The target is a bacterial KfrA N-terminal DNA-binding domain-containing protein: MTSQRPTTLERAYQLAREGRCRTVSDIKQALSSEGYDRLQDALYGPKLSADLRKLCREHYVAASGEPAAE

The starting binder is an antibody Fv: VH: DVQLQESGPGLVKPSQSLSLTCTVTGYSITSGGYWNWIRQFPGNELEWMGYIRSYGKIIYNPSLKSRISITRDTSKNQFFLQLNPVTTEDTATYYCARSSTTTDSGLYWGQGTLVTVSA VL: DIKMTQSPSLMSASPGEKVTMTCSASSSIYFVYWYQQKPRSSPKPWIYLTKYLASGVPARFSGSGSGTSYSLTISSMEAEDAATYYCQQEFGSPTTFGAGTKLEIK

Computed backbone of the complex, before any changes:
């Protein structure tokens, strides 16, 4: 029992910090591909969106630091 | 399993440079994660000093910005801390630590090394 | 910087007692991480994302909270739980830690 599927908020936070998402749109796209549907819309209030953008800005690995594998 | 081991001089004089090495085994520092330096003062207060990411991006604690340098040698699987100049207030146990935003555990700490700054 | 304030600084509990300690953030955050540290040892991951137990952590531990208020609970104190517990936030830069709650066994 070391893992449960994270909630949409928990996963959005993880995705922002992983550094593979540059924008909130990238987070939404990753969440959708991982099966988090419709609940994403409830998360997009101005506060959360701003916070996720801040995290993406801090953690995103620019192309110079990321292999072309994306 | 990932092992992190700090090494370096345990005694440094004020105004000199503190230099520490974190040797990592069981996982490549370029494969993922955040490679952190954290220190614990004699009163047990913890201070995050900075990290270098697996892709090379470096972020420092602003409180240390003029004195800190974090670098790495990927061929030896090591990363380094330099703090210059030091004062007696830099006396602490220094830890290197790994974290990942997708792991289930937070910071994975080395054993720590005490550095005393004394005349 | 986001200041993390832990309360109490020091507490004692007898075996079997429920233990609750708190961690407050100076501004709203999303998640906290908890670490256990025993004397002469490095901190160990204990609870992540506020509520998930790190590997090997006994099920008697739990975490909860949101916003500025978070807690760690031990449902039934065991002697091995005596340690210092630190909370950490990773939302704001720089990441910061609380000053710790030292938990002693009676």

The site is largely helical. The light chain meets target L9, E10, Y13, R17, L48, D51 and L55, while the heavy chain reaches target R17, E58, H59 and V61. All structures and shifts in binding here are computed, and none has been checked by measurement. Numbering runs sequentially along each chain. Each mutant is made from, and compared with, the best design so far, called the reference.

## Mutant 1

Are light-chain Y33G and L49V expected to enhance or reduce affinity?

Prediction: They reduce it sharply.

In the reference, light-chain L49 (CDR-L2) rests against target Y13, which light-chain Y33 (CDR-L1) grazes. Shrinking both may leave that ring poorly supported, but the mutant has no reliable modelled placement to confirm this.

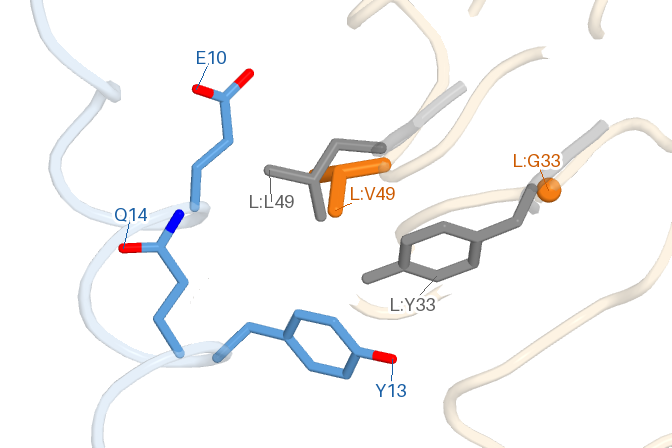
Light-chain L49V and Y33G near target E10, Y13 and Q14, with old side chains gray, new ones orange and target residues blue. Only one of the repeated predictions is pictured each time, with dashes for its possible hydrogen bonds; the description keeps to bonds found in a majority of the models.

## Mutant 2

Should heavy-chain T102S with light-chain Y48A be avoided?

Prediction: Not necessarily; the pair is neutral, and the reference stays.

Heavy-chain T102 (CDR-H3) and light-chain Y48 (framework) only brush target Q14 and T2, respectively. These contacts fade, as does heavy-chain K57's hydrogen bond to the target E58 backbone, apparently at little cost.

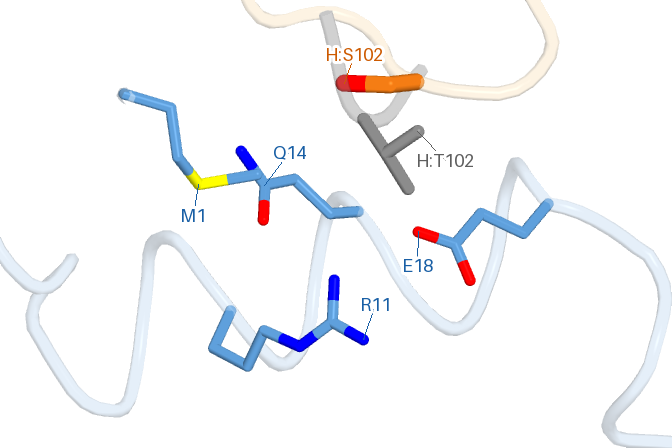
Heavy-chain T102S near target R11, Q14 and E18.

## Mutant 3

Is binding better, worse or the same with heavy-chain R53W and light-chain K51S and F91W?

Prediction: Far worse.

In the reference, heavy-chain R53 (CDR-H2) hydrogen-bonds to the target H59 backbone, light-chain K51 (CDR-L2) forms a salt bridge with target E10, and light-chain F91 (CDR-L3) lies against target D51 and L55. The mutant cannot be placed with confidence, so lost charge and added bulk both remain possible causes.

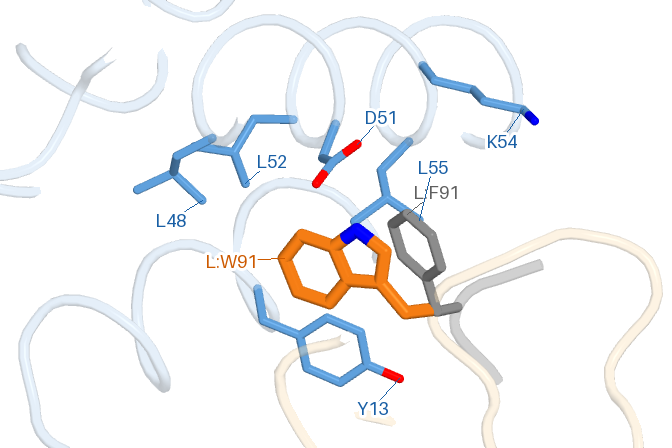
Light-chain F91W near target Y13, D51 and L55.

## Mutant 4

Do heavy-chain R53N and T101I make a stronger or weaker binder than the reference?

Prediction: Weaker.

Heavy-chain I101 (CDR-H3) settles against target E18, which threonine only skims. The short heavy-chain N53, however, loses the bond to the target H59 backbone, suggesting that arginine's reach matters.

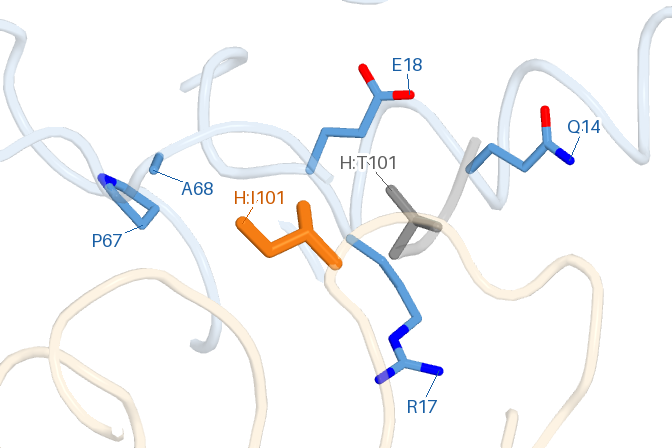
Heavy-chain T101I near target Q14, R17 and E18.

## Mutant 5

Are light-chain Y30L and F31Y expected to raise or lower affinity?

Prediction: They lower it greatly.

In the reference's CDR-L1, light-chain Y30 covers target L9, L48 and D51 and hydrogen-bonds to that aspartate, while light-chain F31 covers target L9, E10 and Y13. Leucine cannot make that bond, and the new hydroxyl next door may fit poorly, though no dependable complex emerges to test either idea.

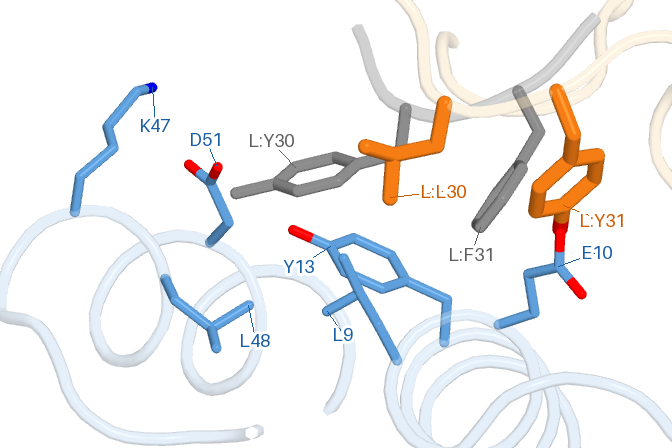
Light-chain Y30L and F31Y near target L9, Y13, L48 and D51.

## Mutant 6

Should heavy-chain R53S and Y55F with light-chain L49M be avoided?

Prediction: Yes, binding drops.

Heavy-chain F55 (CDR-H2) keeps tyrosine's contact with target V61. Heavy-chain S53 loses the bond to the target H59 backbone, and light-chain M49 trades target Y13 for E10 and Q14. Either loss could contribute.

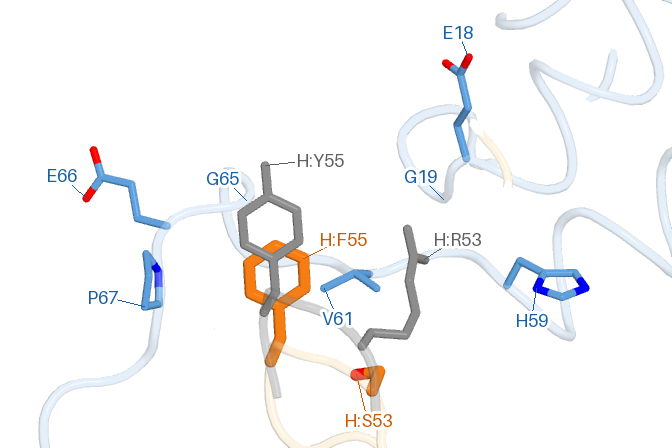
Heavy-chain Y55F and R53S near target E18, H59 and V61.

## Mutant 7

How does a mutant with heavy-chain Y55N and light-chain Y30S and F91Y compare with the reference?

Prediction: It binds far worse.

Small polar side chains replace the rings lying on target V61, L9 and L48, and the ring beside target L55 gains a hydroxyl. Lost hydrophobic contact is a plausible cause, but the mutant's position on the target is uncertain.

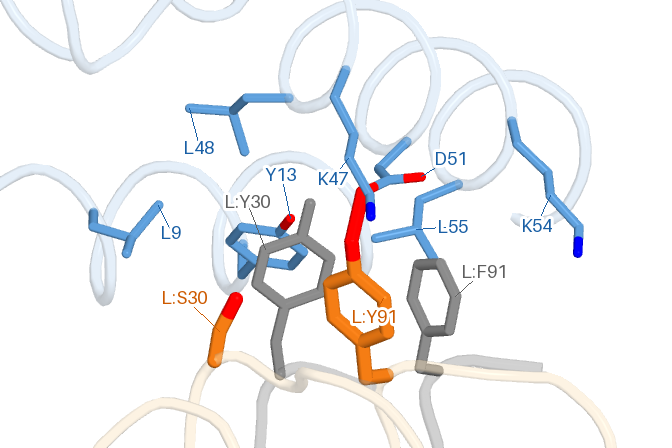
Light-chain Y30S and F91Y near target L9, L48, D51 and L55.

## Mutant 8

Do heavy-chain D104L and light-chain Y52R strengthen or weaken binding?

Prediction: They strengthen it, and this mutant becomes the reference.

Heavy-chain D104 (CDR-H3) has no lasting target contact, whereas leucine nestles against target Y13 and Q14. Light-chain R52 (CDR-L2) still lies against target E10 but replaces tyrosine's hydrogen bond with a salt bridge. Nonpolar contact and charge pairing may both help, even though light-chain K51 loses its own bridge to target E10 and light-chain L49 leaves target Y13.

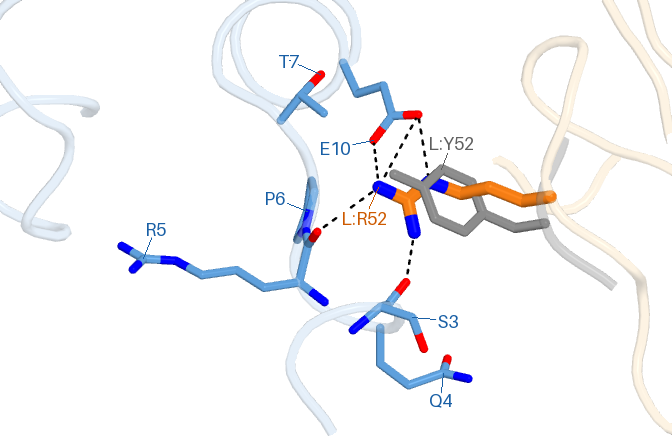
Light-chain Y52R near target R5, T7 and E10.

## Mutant 9

Are heavy-chain T102V and light-chain R52Y and E90Q expected to enhance or reduce affinity?

Prediction: They reduce it.

Salt bridges give way to hydrogen bonds, between light-chain Y52 and target E10 and between light-chain Q90 (CDR-L3) and target R17. The lost charge pairing may outweigh gains such as heavy-chain V102's backbone hydrogen bond to target Q14.

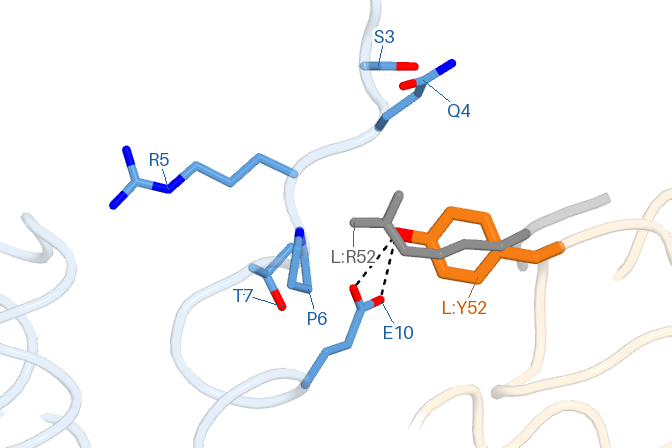
Light-chain R52Y near target R5, T7 and E10.

## Mutant 10

Should heavy-chain Y34H with light-chain E90T be avoided?

Prediction: Yes, binding falls.

Heavy-chain Y34 (CDR-H1) hydrogen-bonds to target H59 and the target R17 backbone, but histidine hardly reaches either. Light-chain T90 gains a hydrogen bond to target Y13 while giving up the salt bridge to target R17. Both changes seem to loosen the hold on that arginine.

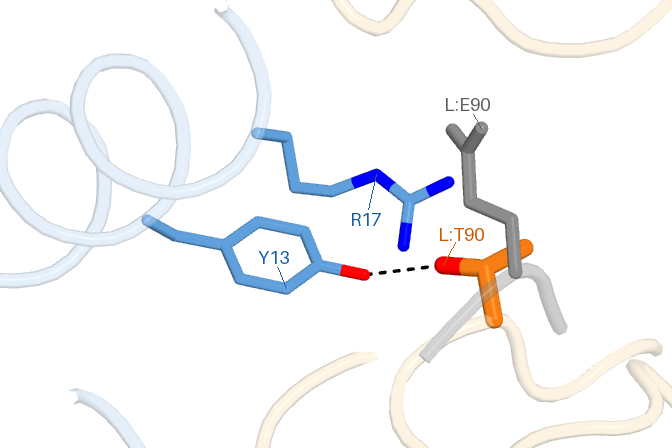
Light-chain E90T near target Y13 and R17.

## Mutant 11

Is binding better, worse or the same with heavy-chain T103Y and light-chain R52K?

Prediction: Worse.

Light-chain K52 keeps the salt bridge to target E10 without arginine's packing, so charge alone may not suffice. Heavy-chain position 103 (CDR-H3) shifts its faint contact from target Q14 to E70, and light-chain E90 loses some contact with target R17. New heavy-chain bonds to target E58 and E70 apparently do not compensate.

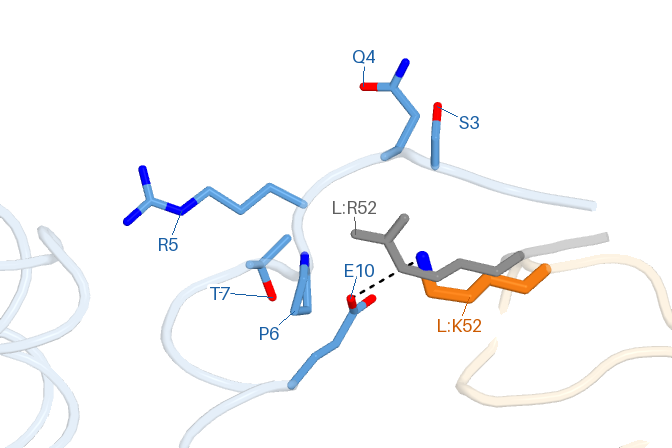
Light-chain R52K near target R5, T7 and E10.

## Mutant 12

Do heavy-chain Y51L and light-chain Y30Q and F91W make a stronger or weaker binder?

Prediction: Neither; it is about on par with the reference, which stays.

Heavy-chain Y51L (CDR-H2) removes only a glancing contact with target H59. Light-chain Q30 stays on target L9 and L48 but releases D51. Light-chain W91 now hydrogen-bonds to that aspartate and spreads onto target Y13, L48 and L52, possibly offsetting the loss. Tryptophan, also present in mutant 3, is thus tolerated in this setting.

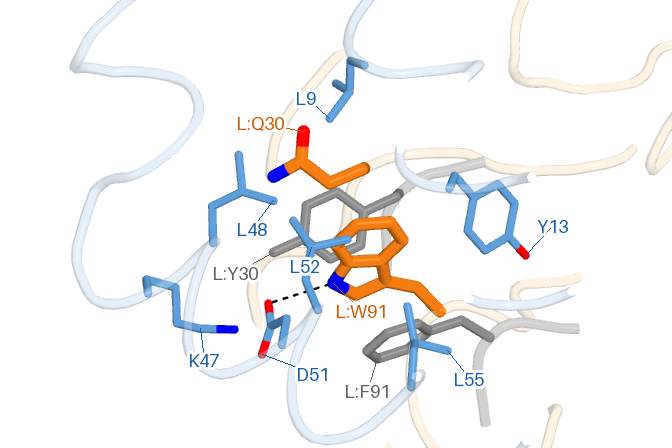
Light-chain F91W and Y30Q near target L9, Y13, L48, D51 and L55.

## Mutant 13

Are heavy-chain T102V and light-chain F31L expected to raise or lower affinity?

Prediction: They lower it.

Light-chain L31 keeps target Y13 but loses L9 and E10, suggesting that the broader ring spans this helix better. Heavy-chain V102 gains contact with target Q14 and E70, while light-chain E90 loses some with target R17.

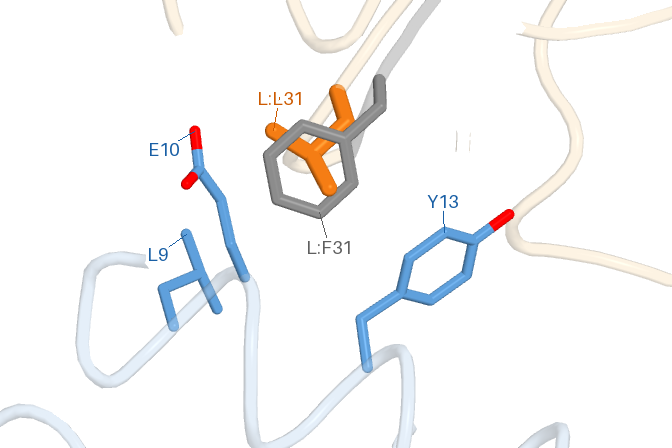
Light-chain F31L near target L9, E10 and Y13.

## Mutant 14

Should heavy-chain Y34F with light-chain Y30G and F91L be avoided?

Prediction: Yes, binding drops steeply.

Heavy-chain F34 still touches target H59 but lacks the hydroxyl for hydrogen bonding. Light-chain G30 gives up packing against target L9, L48 and D51, and light-chain L91 exchanges target L55 for Y13. The binder shifts, perhaps because several anchors loosen together.

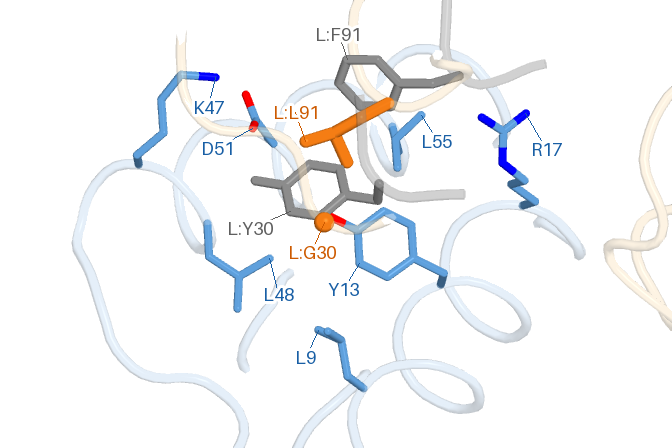
Light-chain F91L and Y30G near target L9, Y13, L48, D51 and L55.

## Mutant 15

How does a mutant with heavy-chain S99E and light-chain G92S and T95Y compare with the reference?

Prediction: It binds better and becomes the reference.

None of the old residues steadily touches the target, nor does heavy-chain E99 (CDR-H3). In CDR-L3, light-chain S92 grazes target K54, and light-chain Y95 grazes target R17 and H59. These contacts do not explain the gain, which may be indirect: heavy-chain Y34 trades its hydrogen bond to target H59 for closer engagement of target R17, and the heavy-chain T103 backbone bonds to target Q14.

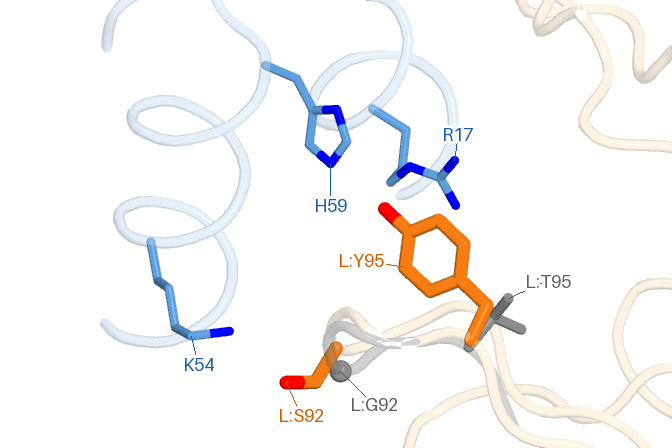
Light-chain T95Y and G92S near target R17, K54 and H59.

## Mutant 16

Do heavy-chain T101V and T102S strengthen or weaken binding?

Prediction: Neither; binding is about level, and the reference stays.

Heavy-chain V101 firms up a faint contact with target E18 and bonds through its backbone to target E70, while heavy-chain S102 keeps threonine's glancing contacts. Heavy-chain Y34 loses its packing against target R17, which may cancel any gain.

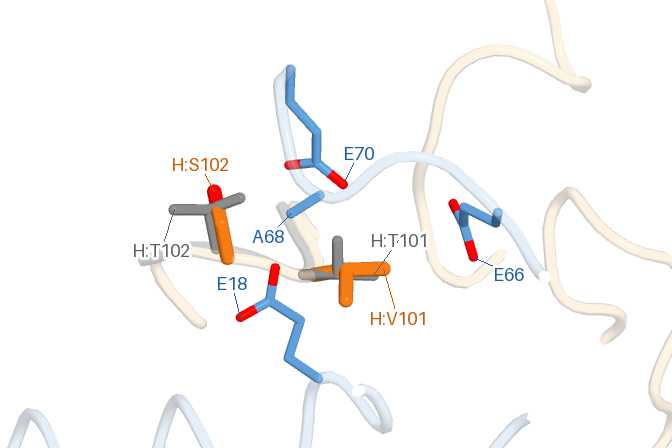
Heavy-chain T101V and T102S near target E18 and E70.

## What the target wants

The best design overall is mutant 15: VH: DVQLQESGPGLVKPSQSLSLTCTVTGYSITSGGYWNWIRQFPGNELEWMGYIRSYGKIIYNPSLKSRISITRDTSKNQFFLQLNPVTTEDTATYYCARESTTTLSGLYWGQGTLVTVSA VL: DIKMTQSPSLMSASPGEKVTMTCSASSSIYFVYWYQQKPRSSPKPWIYLTKRLASGVPARFSGSGSGTSYSLTISSMEAEDAATYYCQQEFSSPYTFGAGTKLEIK

It carries heavy-chain S99E and D104L and light-chain Y52R, G92S and T95Y. It is predicted to bind far better than the start, with moderate confidence in the modelled interface.

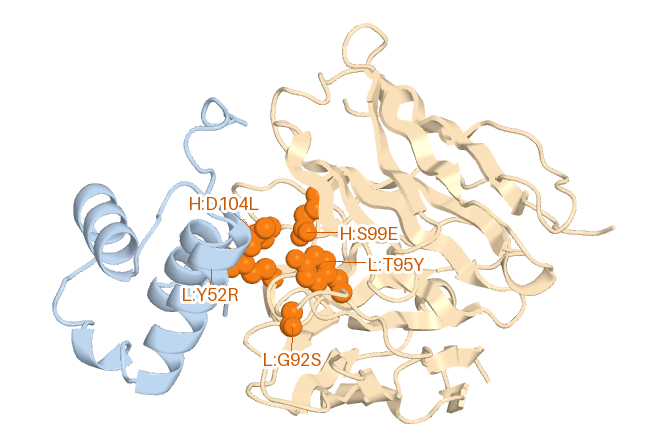
The final complex, with the target pale blue, the binder pale orange and side chains that differ from the start as orange spheres.

Every mutant combines changes, so individual preferences are inferences. The predictions favor aromatic side chains at light-chain 30, 31 and 91 over target L9, Y13, L48 and L55, with a hydrogen-bond donor for target D51. Light-chain Q30 is tolerated alongside W91. They also favor nonpolar leucine at heavy-chain 104 against target Y13 and Q14.

Around this patch, they favor light-chain R52 and E90 as charge partners for target E10 and R17, respectively, and heavy-chain Y34 hydrogen-bonding to target R17. The long heavy-chain R53 reaches the target backbone, at H59 initially and E18 in the final model.

The predictions argue against replacing heavy-chain R53 or Y34, neutralizing the salt bridges, or cutting the CDR-L1 rings down to glycine or serine. Extra contacts from heavy-chain 101 and 102, or to target E70, bring no predicted gain in the combinations tried.